# Reading a minibinder's interface with an OsmC family protein

The surface in question is a mostly helical face of an OsmC family protein from Thermosphaera aggregans, together with its N-terminal tail. A 71-residue minibinder covers it with two helices and nearby loops.

Target: MRLEKMEIPKVEVTAKYTASNPNVVLKARSIVREASELPEFGGVGNDFTPLEYMLASLASCEAFMFGMFAKMLSKKMPIVEISVEGEFGIGEGVKSLRIKYHISGIEEETALAIINQVKTTCPIYNTLVKACEKIFEEVIVKPS

Starting binder: QSEAVREAPKGKPVSPYSPAMREKMKRVAREVAKEYKEKHGVEVDLGVDEAKTDEDYNALMTAALKVRLKL

Co-folded model of the target and the binder:
Amino acid sequence: MRLEKMEIPKVEVTAKYTASNPNVVLKARSIVREASELPEFGGVGNDFTPLEYMLASLASCEAFMFGMFAKMLSKKMPIVEISVEGEFGIGEGVKSLRIKYHISGIEEETALAIINQVKTTCPIYNTLVKACEKIFEEVIVKPS
Amino acid sequence: QSEAVREAPKGKPVSPYSPAMREKMKRVAREVAKEYKEKHGVEVDLGVDEAKTDEDYNALMTAALKVRLKL
Repeated sequence: MRLEKMEIPKVEVTAKYTASNPNVVLKARSIVREASELPEFGGVGNDFTPLEYMLASLASCEAFMFGMFAKMLSKKMPIVEISVEGEFGIGEGVKSLRIKYHISGIEEETALAIINQVKTTCPIYNTLVKACEKIFEEVIVKPS
Repeated sequence: QSEAVREAPKGKPVSPYSPAMREKMKRVAREVAKEYKEKHGVEVDLGVDEAKTDEDYNALMTAALKVRLKL
């Protein structure tokens, strides 16, 4: 078997606006979620905003990838916490991203190697790195 | 309060992979390919012996992950 060709599953999300709902209803497969806006922008603020969903997609993709590579490279059970901050402009898109990785329960060399593999493999990271003017990254590894 | 922020370098990053880490990656890839052959009866060529650059090792580990997910 040759693995030169990667299979990328097709994914779809629908979003439905109705005048009677202050939130937008999101559906993917059999899952239903909602998006809100901050009160400053006329929303209720009781769910993730569209920008927060974008940041969450990056953070969660990297967290899943971290776990997968960690299982391959270590017998330990590391923990990663990934925070993503974004600076955006209306009509300007993503101006900057700041990604912080807080890792414990694994050696620093292994943690750094896993993070590099995560960045190489994560489709969301690789999309956003093409779109952002500035990406700032910080890796903090606590002694095991 | 402002936080000191390291701006992403414009050049290529320094290699994150020591020789010991590269050997571990090769070993992991071989183990995954062996498990796949044992379970599915199909031999997988991950190009382990051909990996030389950091990019080769990144591709090797991505391929190994893909095989493991199909076990």

All structures and outcomes here are computed, and none has been checked by experiment. Each mutant carries changes to the binder and is compared with the baseline, the best design so far.

## Alanine 63 to glutamate

Is this change likely to hurt the interaction?

Prediction: No, it probably stays the same.

In the second helix, Ala63 only grazes target Leu3, and glutamate finds no steady partner. Hydrogen bonds to target Asn116 disappear while packing grows elsewhere, perhaps balancing out. The baseline stands.

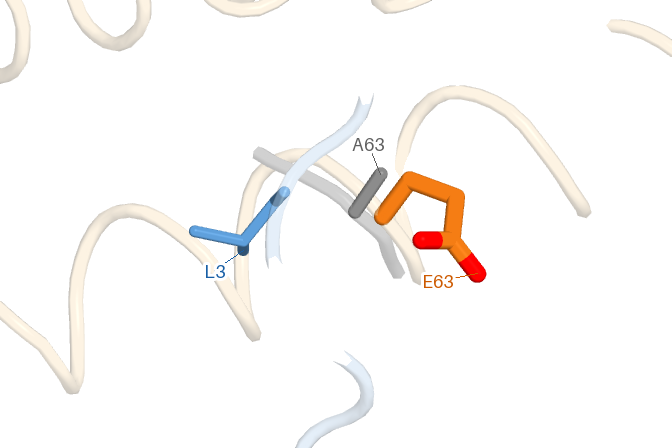
Alanine 63 to glutamate near target Leu3, with the old side chain gray, the new orange and target residues blue. In every panel, a dashed line is a polar contact in that particular model; the description keeps to bonds found in a majority of the models.

## Arginine 6 to serine, glutamate 7 to valine, tyrosine 17 to arginine

How do these changes affect binding?

Prediction: They leave it about as it is.

The pose shifts, and the binder's strand pairs with the target's: Ser6 bonds backbone to backbone with target Val139, and Val7 meets target Glu138. However, loop position 17 loses its hold on target Ala113 and Asn116, possibly cancelling the gain. None is kept.

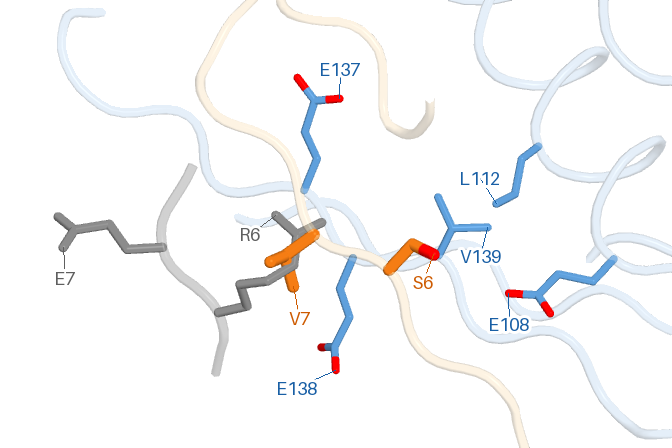
Arginine 6 to serine and glutamate 7 to valine near target Glu138 and Val139, old binder overlaid on the new pose.

## Tyrosine 36 to methionine, leucine 69 to methionine, lysine 70 to arginine

Does this mutant attach better?

Prediction: No, about as before.

These helix changes trade contacts. Position 36 leaves target Met1 and position 69 loosens against target Met68, while Arg70 reaches target Met6. The baseline stays.

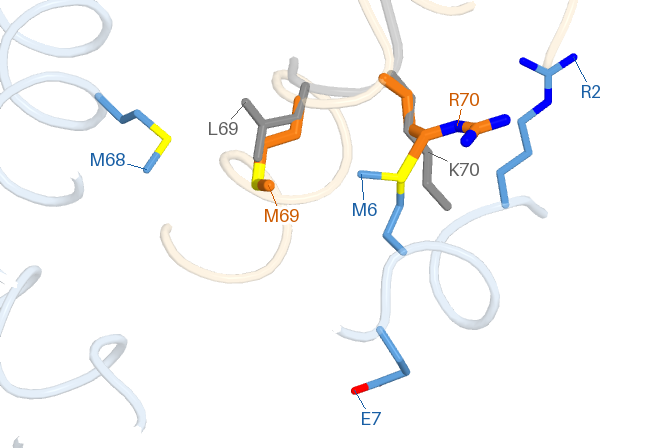
Leucine 69 to methionine and lysine 70 to arginine near target Met6 and Met68.

## Glutamate 3 to aspartate

Is this a help, a hindrance or neither?

Prediction: Neither, really.

Neither acidic side chain steadily touches the target from this loop. The change is set aside.

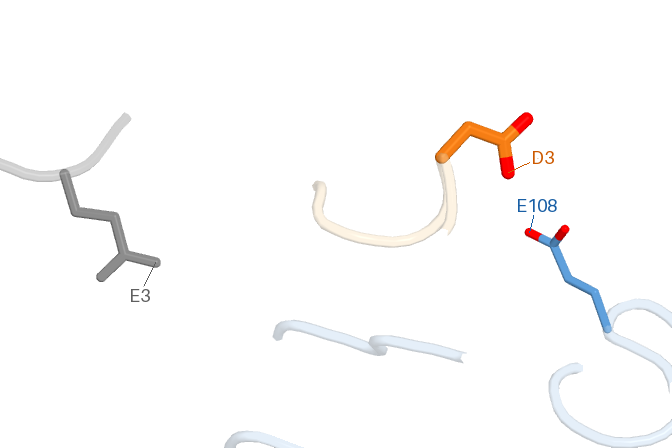
Glutamate 3 to aspartate near target Glu108, old binder overlaid on the new pose.

## Alanine 8 to valine, valine 28 to methionine, asparagine 58 to glutamine

Are these changes harmful or helpful to the complex?

Prediction: Harmful.

In the baseline's helices, Val28 rests on target Met72 and Asn58 hydrogen-bonds to target Asn116 and Thr120; strand residue Ala8 has no steady contact. Larger side chains may fit poorly, but the mutant cannot be placed reliably, so the cause is uncertain. It is dropped.

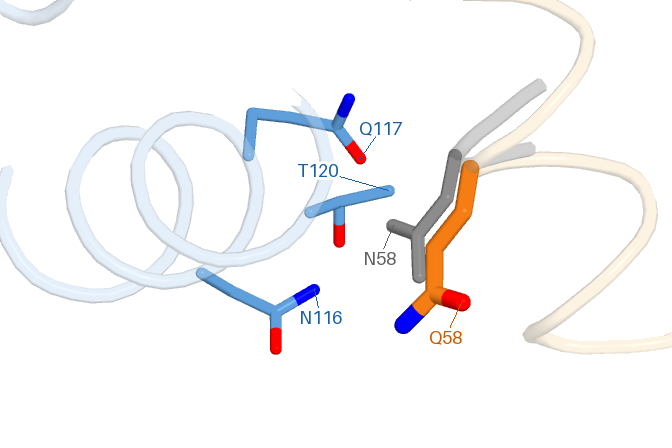
Asparagine 58 to glutamine near target Asn116, Gln117 and Thr120.

## Arginine 6 to tyrosine

Would this raise or lower binding?

Prediction: Neither, most likely.

The pose moves, but tyrosine, like arginine, finds no lasting contact from the strand. The baseline remains.

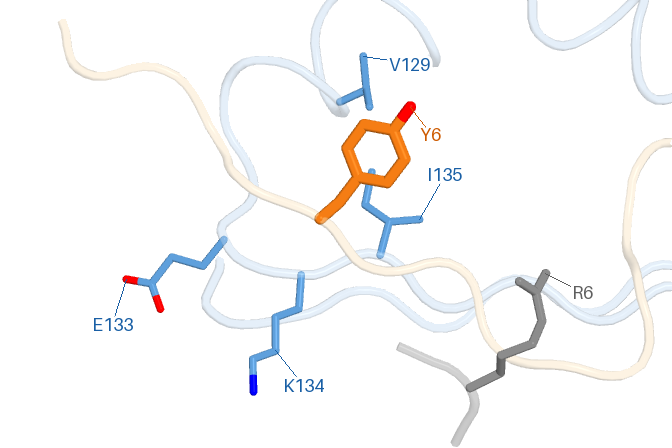
Arginine 6 to tyrosine near target Val129 and Ile135, old binder overlaid on the new pose.

## Leucine 46 to phenylalanine

Is this likely to hurt the interaction?

Prediction: No, it probably holds steady.

Loop residue Leu46 brushes target Leu3, whereas phenylalanine makes no steady contact. Binder Val5 picks up target Glu138, but the mutant is not adopted.

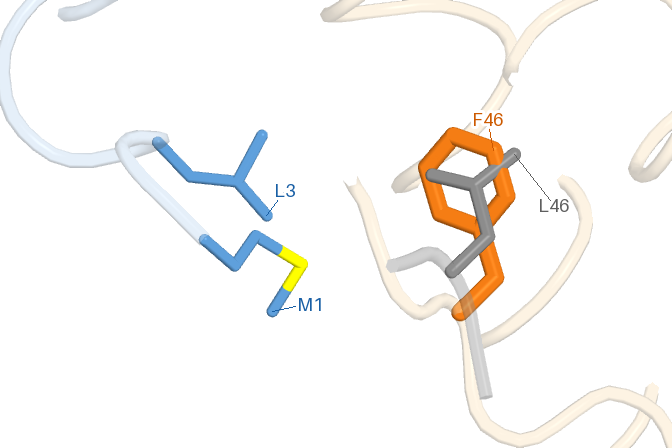
Leucine 46 to phenylalanine near target Met1 and Leu3.

## Aspartate 45 to asparagine

How does this affect binding?

Prediction: It leaves binding as is.

Charged or neutral, this loop residue only skims target Met1. Aspartate stays.

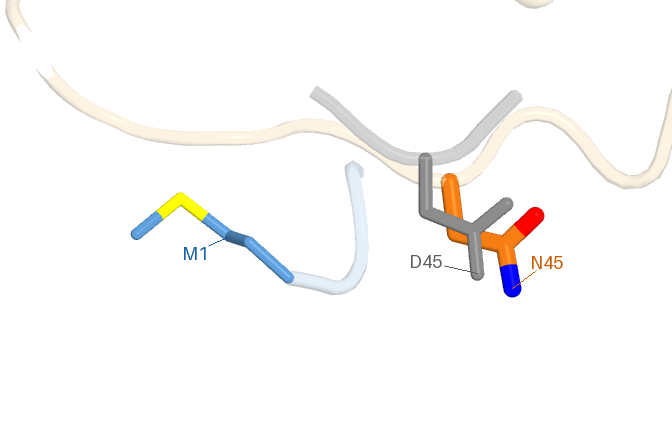
Aspartate 45 to asparagine near target Met1.

## Glutamate 3 to aspartate, serine 15 to alanine, leucine 46 to phenylalanine

Does this mutant attach better?

Prediction: Yes, it attaches better.

The pose shifts. Asp3 now lies against target Ile140 and Lys142, and binder Ala4 pairs with the backbone of target Val141. Loop position 15, previously unengaged, packs on target Leu112 and bonds through its backbone to target Asn116, which loses its bonds to binder Tyr17 and Asn58. Phe46 has no steady contact.

Alanine may suit the hydrophobic leucine better than serine does. Although the other two changes are neutral singly, alanine is never tried alone, so credit goes to the combination. This becomes the baseline.

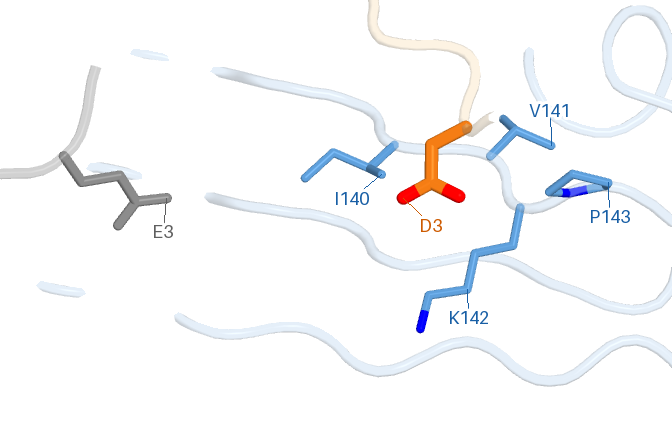
Glutamate 3 to aspartate near target Ile140 and Lys142, old binder overlaid on the new pose.

## Serine 2 to tyrosine, alanine 15 to glutamine, lysine 70 to isoleucine

Are these a help, a hindrance or neither?

Prediction: A hindrance.

Position 2 remains marginal, Gln15 keeps alanine's contacts, and position 70 trades target Met6 for Met1. Binder Val14 loses target Leu112 and Ile115, and binder Ala4 loses target Glu108. That loosening may explain the decline, though no single change can be blamed. None is kept.

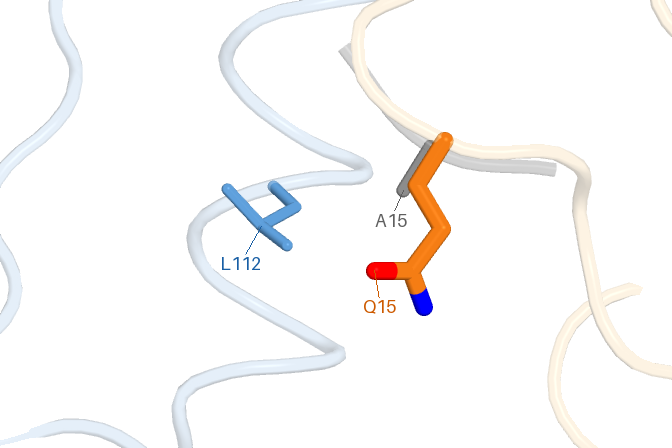
Alanine 15 to glutamine near target Leu112.

## Glutamate 7 to tyrosine

Is this harmful or helpful to the complex?

Prediction: Helpful.

In the baseline's pose, strand residue Glu7 sits near target Glu138, two negative charges together. Tyrosine packs against that glutamate instead, probably replacing repulsion with useful contact. The earlier valine also touched it, but amid other changes to a different baseline. Tyr7 is carried forward.

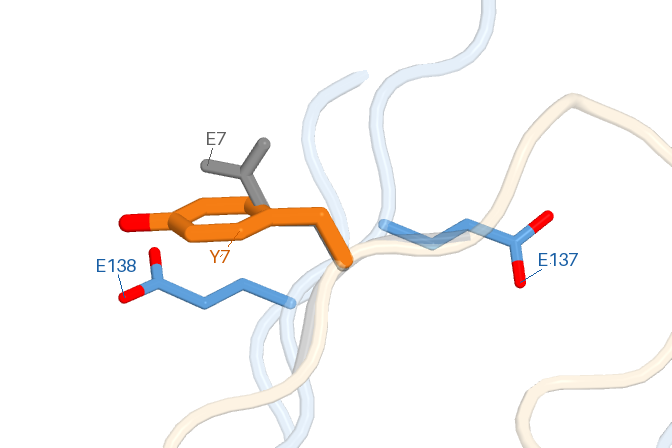
Glutamate 7 to tyrosine near target Glu137 and Glu138.

## Serine 2 to glutamate, lysine 10 to tyrosine, valine 44 to phenylalanine

Would these raise or lower binding?

Prediction: Lower it sharply, most likely.

Loop residue Lys10 hydrogen-bonds to the backbone of target Val129, Cys132 and Glu133, and packs on Val129 and Ile135. Tyrosine keeps only Val129, and binder Gly11 loses its bond to target Tyr125. Glu2 stays peripheral, while Phe44 gains packing on target Leu3. Losing lysine's amino group, well suited to backbone oxygens, is a plausible cause. The baseline stands.

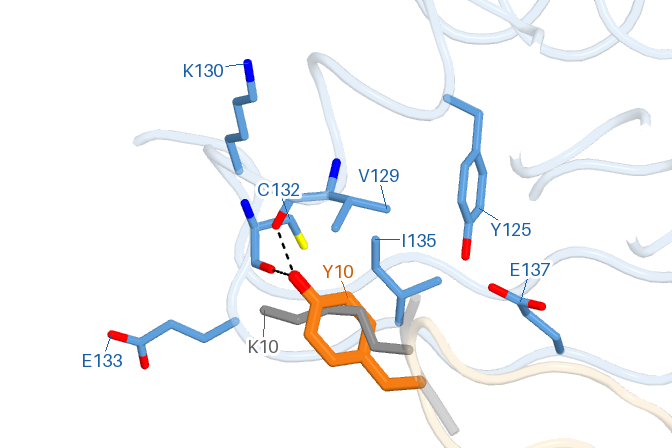
Lysine 10 to tyrosine near target Val129, Cys132, Glu133 and Ile135.

## Alanine 64 to valine

Is this likely to hurt the interaction?

Prediction: No, it probably stays the same.

From the second helix, either residue only grazes target Met72, so the extra bulk seems to add little. Alanine stays.

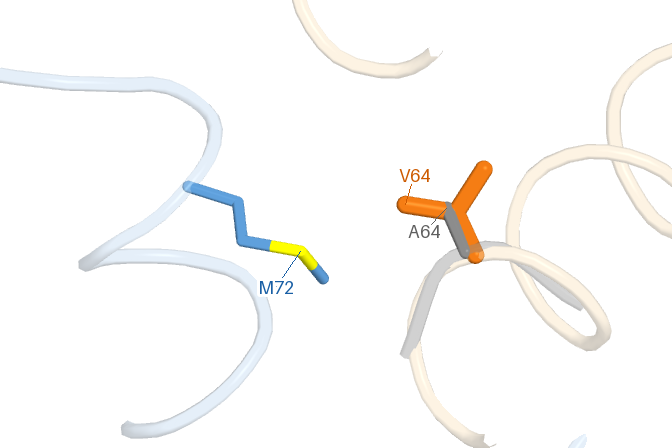
Alanine 64 to valine near target Met72.

## Arginine 6 to tyrosine, lysine 66 to phenylalanine, arginine 68 to tyrosine

How do these changes affect binding?

Prediction: They boost it greatly.

Tyr6 replaces a salt bridge to target Glu108 with a hydrogen bond and packing, retaining target Leu112 and Val139. In the second helix, Phe66 still meets target Met6, and Tyr68 covers target Lys71 as well as Met72. The first helix also gains contacts with target Met72, Leu73 and Thr110, though binder Lys10 loses one hydrogen bond.

Aromatic rings plausibly suit these methionine and leucine surfaces better than charged side chains do. Tyr6 alone was neutral before the strand docked, and the individual shares here are unknown. All three enter the baseline.

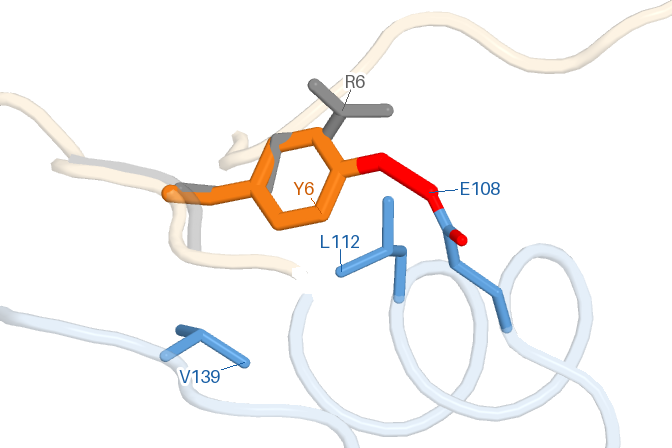
Arginine 6 to tyrosine near target Glu108, Leu112 and Val139.

## Lysine 10 to phenylalanine, valine 28 to tryptophan, valine 32 to tyrosine

Does this mutant attach better?

Prediction: No, far less well.

Phe10 cannot make lysine's side-chain hydrogen bonds and touches only target Glu133. In the first helix, Trp28 bonds to the backbone of target Met72 but loses Leu73, and Tyr32 leaves Met72. The lost lysine and oversized rings may both contribute. The mutant is dropped.

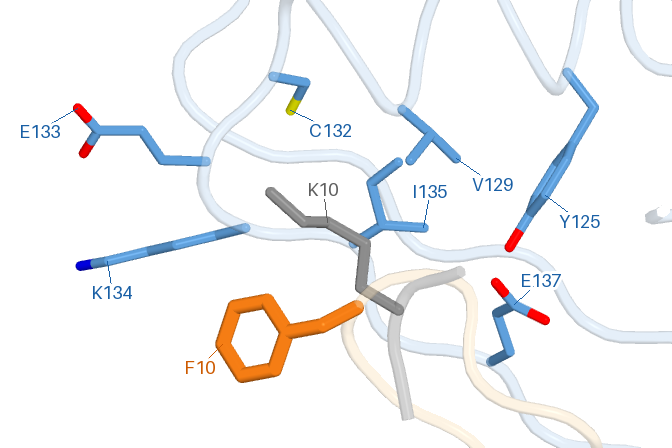
Lysine 10 to phenylalanine near target Val129, Cys132, Glu133 and Ile135.

## Serine 18 to arginine

Is this a help, a hindrance or neither?

Prediction: Neither, really.

Loop residue Ser18 hydrogen-bonds to target Glu109. Arginine packs there but forms no salt bridge despite its opposite charge, and binder Lys24 loses its bond to target Thr110. Serine stays.

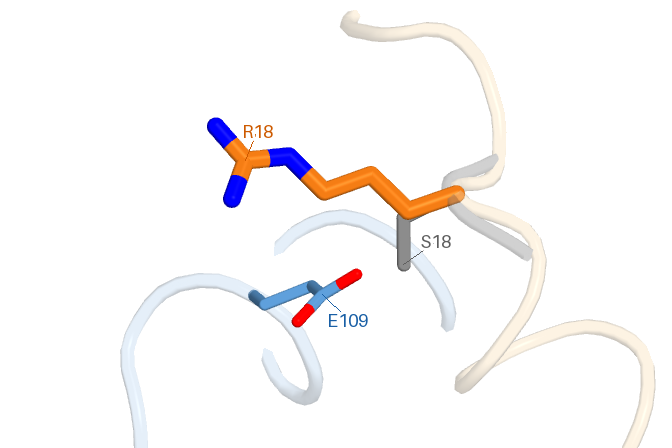
Serine 18 to arginine near target Glu109.

## Valine 5 to isoleucine, phenylalanine 46 to tyrosine, lysine 70 to arginine

Are these harmful or helpful to the complex?

Prediction: Neither; roughly neutral.

Ile5 preserves the strand's packing on target Glu138 and Ile140. Tyr46 gives up the contact Phe46 now makes with target Leu3, and Arg70 merely brushes target Met6. The baseline remains.

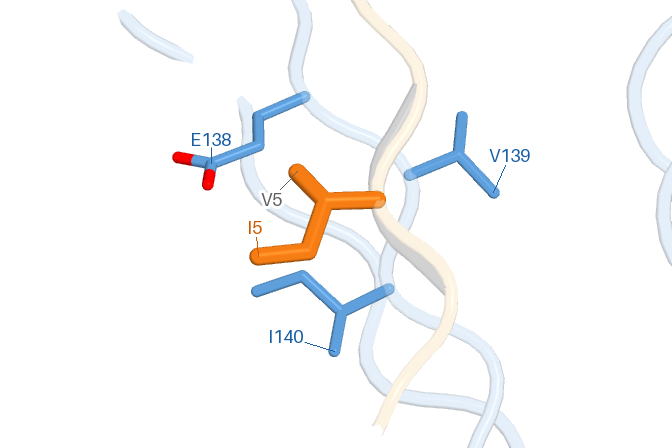
Valine 5 to isoleucine near target Glu138 and Ile140.

## The resulting design

The best design carries Asp3, Tyr6, Tyr7, Ala15, Phe46, Phe66 and Tyr68. It is predicted to bind far better than the start, with a confidently modelled interface.

Final binder: QSDAVYYAPKGKPVAPYSPAMREKMKRVAREVAKEYKEKHGVEVDFGVDEAKTDEDYNALMTAALFVYLKL

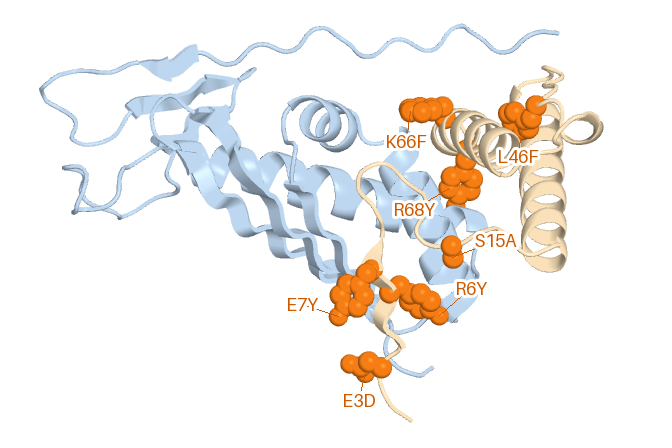
The final complex, target pale blue and binder pale orange, with side chains that differ from the start as orange spheres.

## What this target wants

The predictions favor a binder strand paired with target Glu137, Val139 and Val141, with tyrosines at binder positions 6 and 7 and Asp3 beside target Lys142. In the following loop, they favor Lys10 for bonding to the target's backbone, and small hydrophobic Val14 and Ala15 against target Leu112.

On the target's Met68 to Leu73 patch, the modelled interface relies on binder Val28, Val32, Met61, Leu65, Tyr68 and Leu69. Phe66 covers target Met6, while polar Asn58 and Thr62 bond to target Thr120 and Thr121.

The predictions argue against a negative charge facing target Glu138. Less certainly, since these changes come in groups, they disfavor rings in place of Lys10 and bulky replacements for Val28 and Val32. The changes tried at the marginal positions 45 and 63 bring no predicted gain.